# Designing a minibinder against CutA

The target is CutA, a divalent-cation tolerance protein from Gammaproteobacteria.

Target sequence: MTDAILVLCTCPDEASADLICEQLLDRRLAACINQLPGLTSVYRWQGKTERAREIQLIIKSRQPLFAELERCILAHHPYQVPEILAIPASQGHQAYLDWLTQETS

Its site includes a helix carrying E14, A15, D18, L19 and E22, a stretch from H76 to Q80, and the strand residues Y43, W45 and E54. The starting binder, 75 residues long, meets this surface with two helices and the loop between them.

Starting binder sequence: GNNAASLGPHGRPRSRAAERRDLRRRIRLTKALIREVKRAWRTGKTPHPRAKYPPEFLEALQAHLRSLERRLRAV

Here is the predicted structure of the unmutated complex.
Amino acid sequence: MTDAILVLCTCPDEASADLICEQLLDRRLAACINQLPGLTSVYRWQGKTERAREIQLIIKSRQPLFAELERCILAHHPYQVPEILAIPASQGHQAYLDWLTQETS
Amino acid sequence: GNNAASLGPHGRPRSRAAERRDLRRRIRLTKALIREVKRAWRTGKTPHPRAKYPPEFLEALQAHLRSLERRLRAV
Repeated sequence: MTDAILVLCTCPDEASADLICEQLLDRRLAACINQLPGLTSVYRWQGKTERAREIQLIIKSRQPLFAELERCILAHHPYQVPEILAIPASQGHQAYLDWLTQETS
Repeated sequence: GNNAASLGPHGRPRSRAAERRDLRRRIRLTKALIREVKRAWRTGKTPHPRAKYPPEFLEALQAHLRSLERRLRAV
């Protein structure tokens, strides 16, 4: 059983993503973050379908840290209502999970 | 121990030159966003419909820039 989670968060630009990643890593709230560029988000906004280019963060962290991780993202995110969604990891390679725990402890 | 070549799940550390290039790029991008935030405050317009750019965001960007600049000098 692992308490590892993946947290999904989108950013509007590379500098915002860099800021958030640095804050999370410096505080040991995440061990690793993937930044995936080339994302087009399609969504409903004020009665219209909108499109935006974004960067997808996949944040590798642990469930007990989620509340503090969320607060950190909210403090550094340019959106009024940012995407912050946690997905539990059902399993993982044990050496990787041990490293993740070490880097977030 | 092997301090200079320690490996984690993502391979070897970058060379100093690669690290300097990365830091310079991040500095440039951070400065550009700071200029955009200031422009947005003057004009009331943002390039992203959901972006608000509160004063705390600008302060965080400026602190981030200082941190990146310190790290570049230390490389």

All structures and changes in binding described here are computational predictions, unconfirmed by measurement. Each design is built on the best so far, the current lead, and compared with it.

## R12E, E19V and A51I

Binder R12 and E19 make no lasting contact, while A51, in the connecting loop, grazes target P78 and Y79. With R12E, E19V and A51I installed, the design is predicted to be a superior binder and becomes the current lead.

I51 rests against target P12 and Y79, while the other two positions stay out of contact. Binder P49 gains target W45, R50 hydrogen-bonds to target Y43, and H48 leaves target P12. Isoleucine plausibly fills space between the two rings, but its contribution is not isolated.

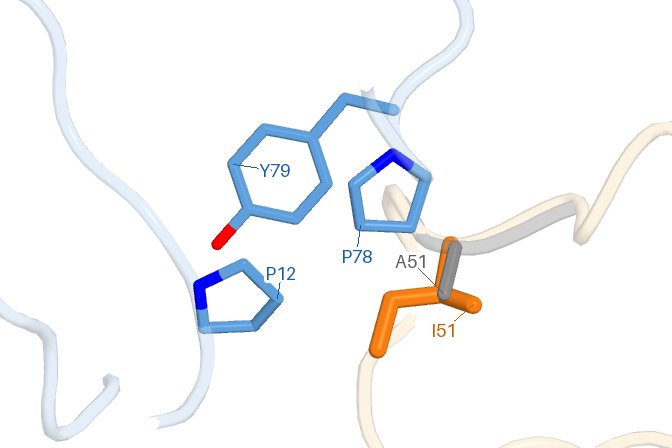
A51I near target P12, P78 and Y79, with the old side chain gray, the new one orange and target residues blue. Throughout, dashed lines are the polar contacts of just the one model drawn; the text follows the consensus of the predictions, so the two can differ.

## S67R

Binder S67, on the second helix, has no stable target contact. The S67R variant looks neither better nor worse in predicted binding, and the lead stands. The arginine only brushes target Q23, forming no salt bridge with nearby E22.

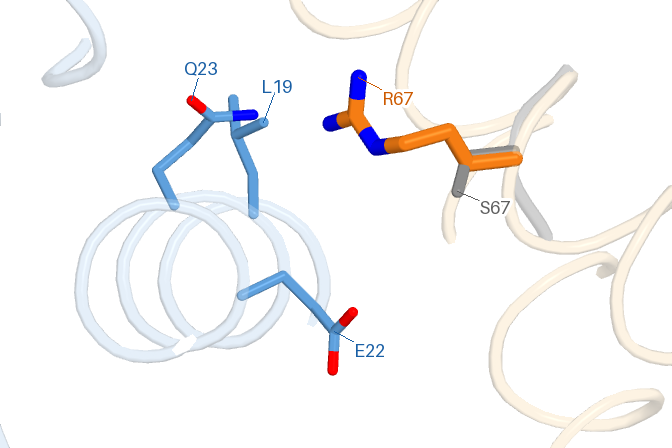
S67R beside target L19, E22 and Q23.

## L61F

Binder L61, also on the second helix, lies against target L19. With L61F, the modelled hold on the target loosens sharply, and the change is dropped.

F61 reaches target A15 and S16 as well as L19, but binder F57 and A60 both lose L19. The ring probably crowds its neighbors off a surface they shared with leucine.

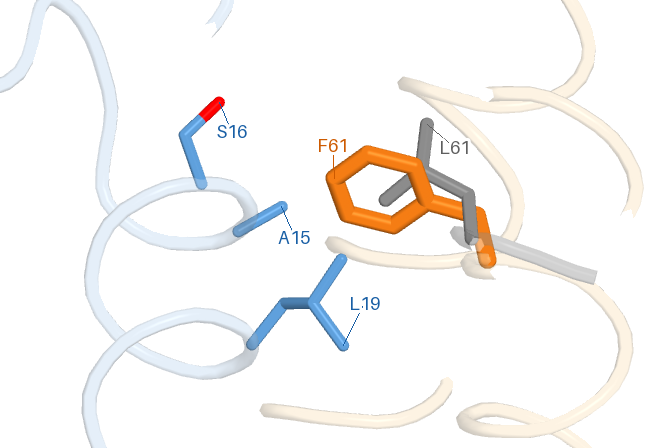
L61F with target A15, S16 and L19.

## H10M

Binder H10, in the N-terminal loop, lightly touches target C32 and W99. Given H10M, binding is expected to improve, and this design takes the lead.

M10 has no persistent target contact. Elsewhere, binder P54 settles against target P78, and R50 loses its hydrogen bond to target Y43. These shifts do not clearly explain the gain.

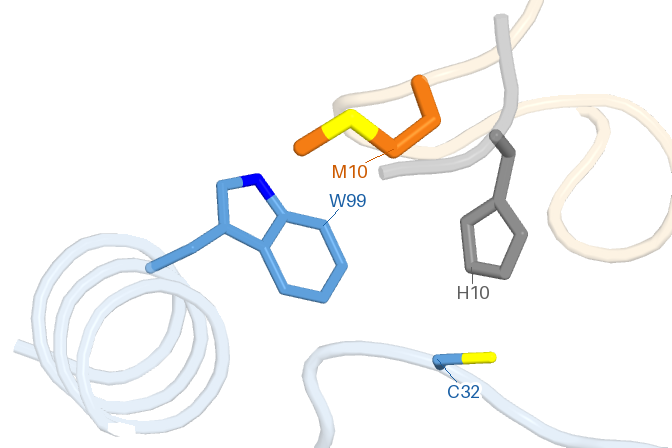
H10M near target C32 and W99.

## G1R, N2Y and T30W

Binder G1 and N2 do not engage the target, and T30, on the first helix, just reaches target A15. With G1R, N2Y and T30W installed, the design is predicted to be a far inferior binder and is discarded.

No reliable bound arrangement emerges, so there are no new contacts to interpret. Tryptophan may be too large beside target A15, though the terminal changes could also be responsible.

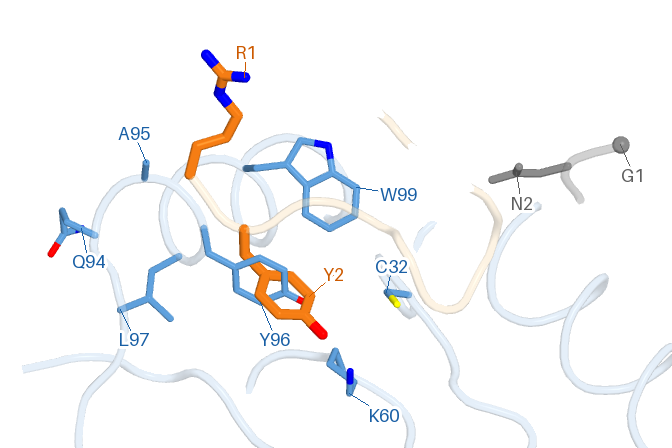
G1R and N2Y laid onto the earlier design's pose, with target residues including C32, Y96 and W99.

## H48N

In the current lead, binder loop residue H48 hydrogen-bonds to target Y43 and sits against Y43, A52 and Y79. The H48N variant looks like a better binder in the prediction and becomes the lead.

N48 hydrogen-bonds to both target Y43 and Y79, still touching the latter, and binder R50 regains its bond to Y43. A compact amide, able to donate and accept hydrogen bonds, seems to fit these tyrosines better than the histidine ring.

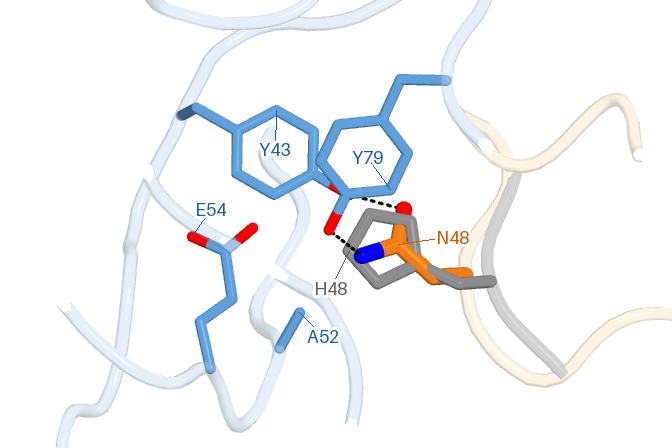
H48N among target Y43, A52, E54 and Y79.

## L33Y

Binder L33, on the first helix, contacts target D13 and A15. With L33Y, the predicted hold loosens greatly, so leucine stays.

Y33 touches the same residues, and binder F57 adds target S16. The contacts do not account for the loss, although a rigid, polar-tipped ring may fit poorly so near the target helix.

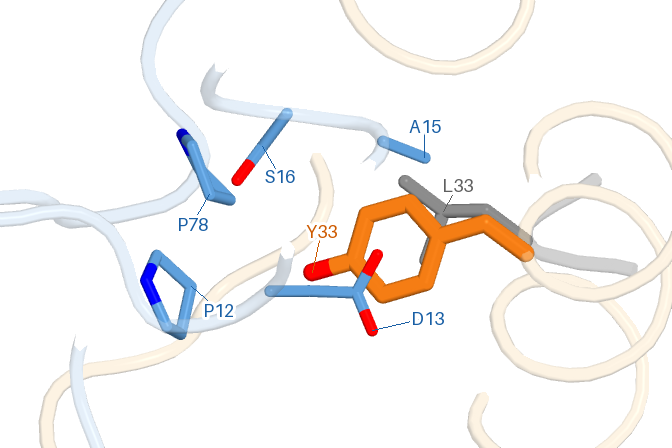
L33Y with target P12, D13, A15, S16 and P78.

## L68H

Binder L68, on the second helix, skims target D18. Given L68H, binding is expected to diminish, and the change is not kept.

H68 hydrogen-bonds to target D18, but binder R26 loses its salt bridge to target E22 and R50 its bond to target Y43. The new bond apparently fails to repay the disruption.

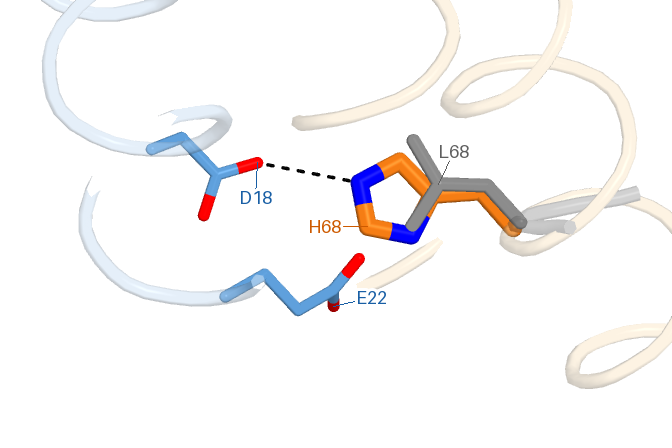
L68H beside target D18 and E22.

## R25Q, R50H and L68E

Binder R25, on the first helix, forms a salt bridge with target E14. Binder R50 pairs with target E54, hydrogen-bonds to Y43 and lies against Y43, W45 and Y79, while binder L68 grazes target D18. With R25Q, R50H and L68E installed, the binder is predicted to be far inferior, and the lead stands.

Q25 and E68 make no lasting contact. H50 keeps the aromatic packing and has a backbone hydrogen bond to target Q80, but loses the salt bridge and the Y43 bond. Binder H64 and S67 gain hydrogen bonds to target E22, while R26 loses that partner and N48 its bond to target Y79. Making the binder more negative against an acidic site probably hurts, though no single change can be blamed.

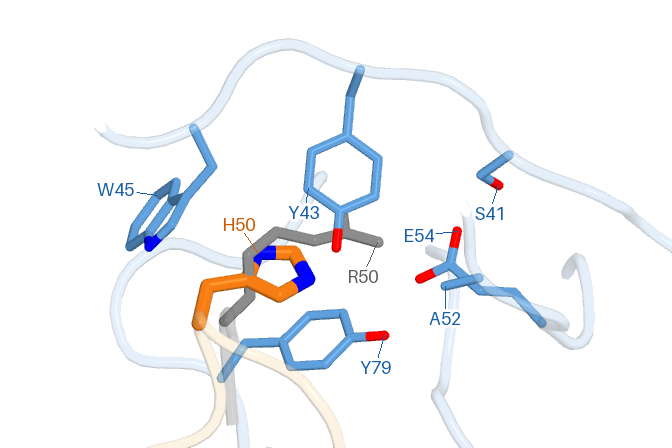
R50H with target residues including Y43, W45, E54 and Y79.

## P9V

Binder P9 initially touched target Y96 and W99, but has no stable contact in the current lead. The P9V variant looks equivalent in predicted binding and is not adopted. V9 only brushes target W99, suggesting that this position contributes little.

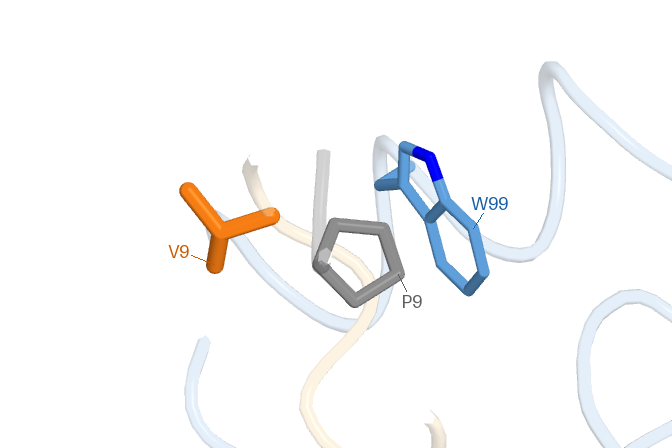
P9V near target W99.

## R25K

Binder R25 pairs with target E14. With R25K, the modelled hold is essentially unchanged, and the lead keeps arginine. K25 preserves the salt bridge, so either positive side chain appears to serve.

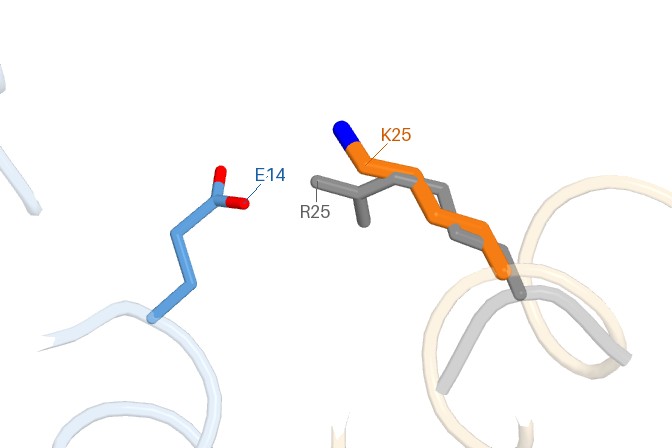
R25K opposite target E14.

## T30M, R50N and F57T

Binder T30 grazes target A15, and R50 joins the target's aromatic cluster and E54. Binder F57, on the second helix, nestles against target L19, H76, H77 and P78. Given T30M, R50N and F57T, binding is expected to be greatly diminished, and none is retained.

M30 rests on target A15. N50 keeps target W45 and Y79 and bonds to the backbone of Q80 and V81, but loses Y43 and E54. T57 loses all stable target contact, and binder L33, N48 and I51 also shed interactions. Removing both the ring and the charge is a likely cause, with their shares unresolved.

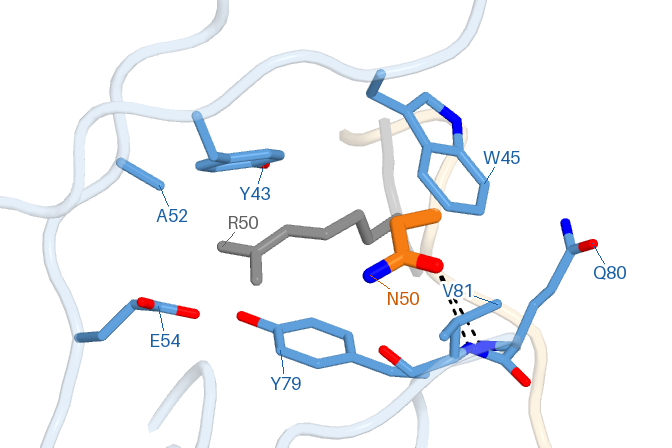
R50N with target residues including Y43, W45, E54, Y79, Q80 and V81.

## A60E

Binder A60, on the second helix, sits against target L19. With A60E installed, the design is predicted to be an inferior binder, so alanine stays.

E60 contacts target H76 instead of L19. Binder P54 gains target H77 as F57 loses it, and I51 loses target P12. A longer side chain, here also charged, seems to unsettle this nonpolar packing.

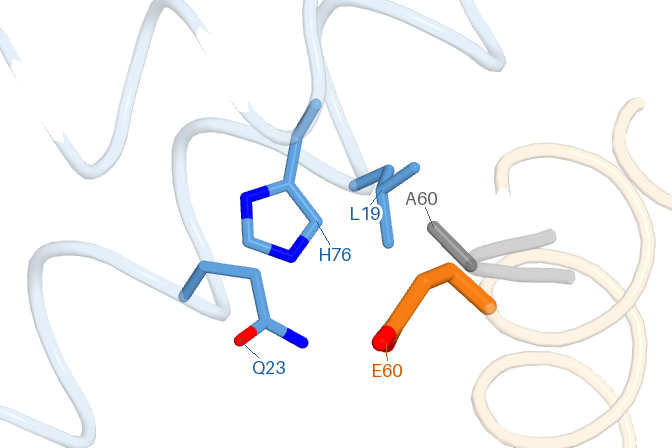
A60E near target L19, Q23 and H76.

## I51K

Binder I51 lies against target P12 and Y79. The I51K variant looks like a worse binder in the prediction and is set aside.

K51 reaches the same residues, but binder R50 loses its bond to target Y43. A flexible, charged chain probably supports this loop less well than branched, hydrophobic isoleucine.

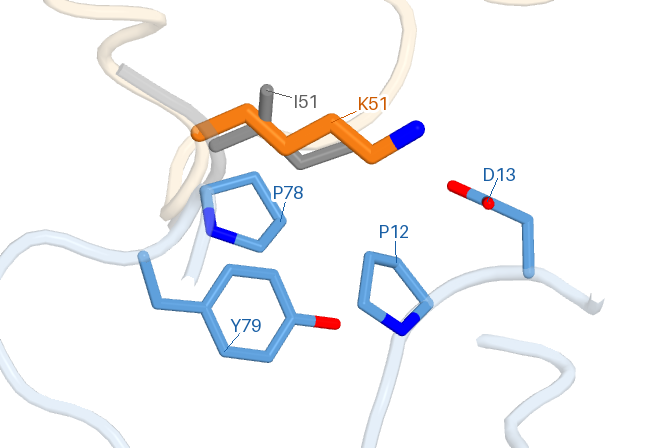
I51K with target P12, D13, P78 and Y79.

## N2Q, L29A and A60V

Binder N2 has no stable contact, L29 on the first helix touches target E14, and A60 touches target L19. With N2Q, L29A and A60V, the predicted hold loosens, and the lead stands.

Q2 stays out of contact, while A29 and V60 keep their partners. Binder M10 gains target W99 and R25 adds packing on target E14, but F57 loses target H76 and H77, and I51 loses target P12. The resemblance to A60E suggests crowding at position 60, although trimming L29 may also matter.

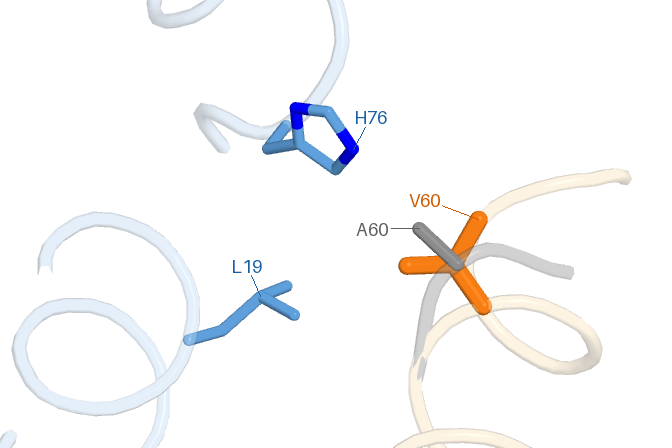
A60V beside target L19 and H76.

## R50Y

Binder R50 combines packing on target Y43, W45 and Y79 with a hydrogen bond to Y43 and a salt bridge to E54. Given R50Y, binding is expected to diminish, and arginine is retained.

Y50 keeps the packing and has a backbone bond to target Q80, but loses both of arginine's polar interactions. Binder P49 also leaves target E50. As with histidine and asparagine, aromatic contact survives without the salt bridge, suggesting that arginine's charge and reach matter.

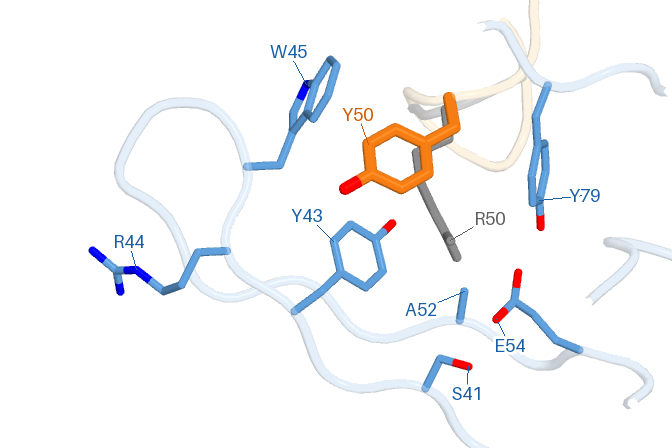
R50Y with target residues including Y43, W45, E54 and Y79.

## The final design

The best design carries H10M, R12E, E19V, H48N and A51I. It is predicted to bind far better than the starting binder, with a confidently modelled interface.

Final binder sequence: GNNAASLGPMGEPRSRAAVRRDLRRRIRLTKALIREVKRAWRTGKTPNPRIKYPPEFLEALQAHLRSLERRLRAV

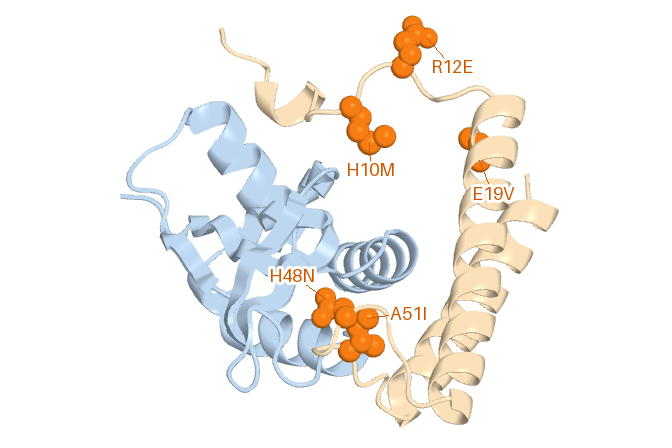
The final complex, with the target pale blue, the binder pale orange and side chains that differ from the start as orange spheres.

## What CutA wants from a binder

In the binder's connecting loop, the predictions favor asparagine at 48 to bridge target Y43 and Y79, arginine at 50 to span the aromatic cluster and reach target E54, and isoleucine over lysine at 51. Binder K52 and Y53 secure this loop through backbone hydrogen bonds to target P78.

Around target L19, they favor the binder's F57, a small A60 and leucine at 61, with another leucine at 33 against target A15. The target's acidic helix is met by arginine or lysine at binder position 25 for E14, by binder R26 and H64 for D18 and E22, and by binder R71 for E22. Binder F57 was changed only in combination, and R26, H64 and R71 were never varied, so their roles rest mainly on modelled contacts.

The predictions argue against aromatic rings at binder positions 33 and 61, extra bulk at 60, replacing R50, and adding a hydrogen bond at 68 at the expense of existing interactions. Methionine is favored over histidine at binder position 10, for reasons the contacts leave open.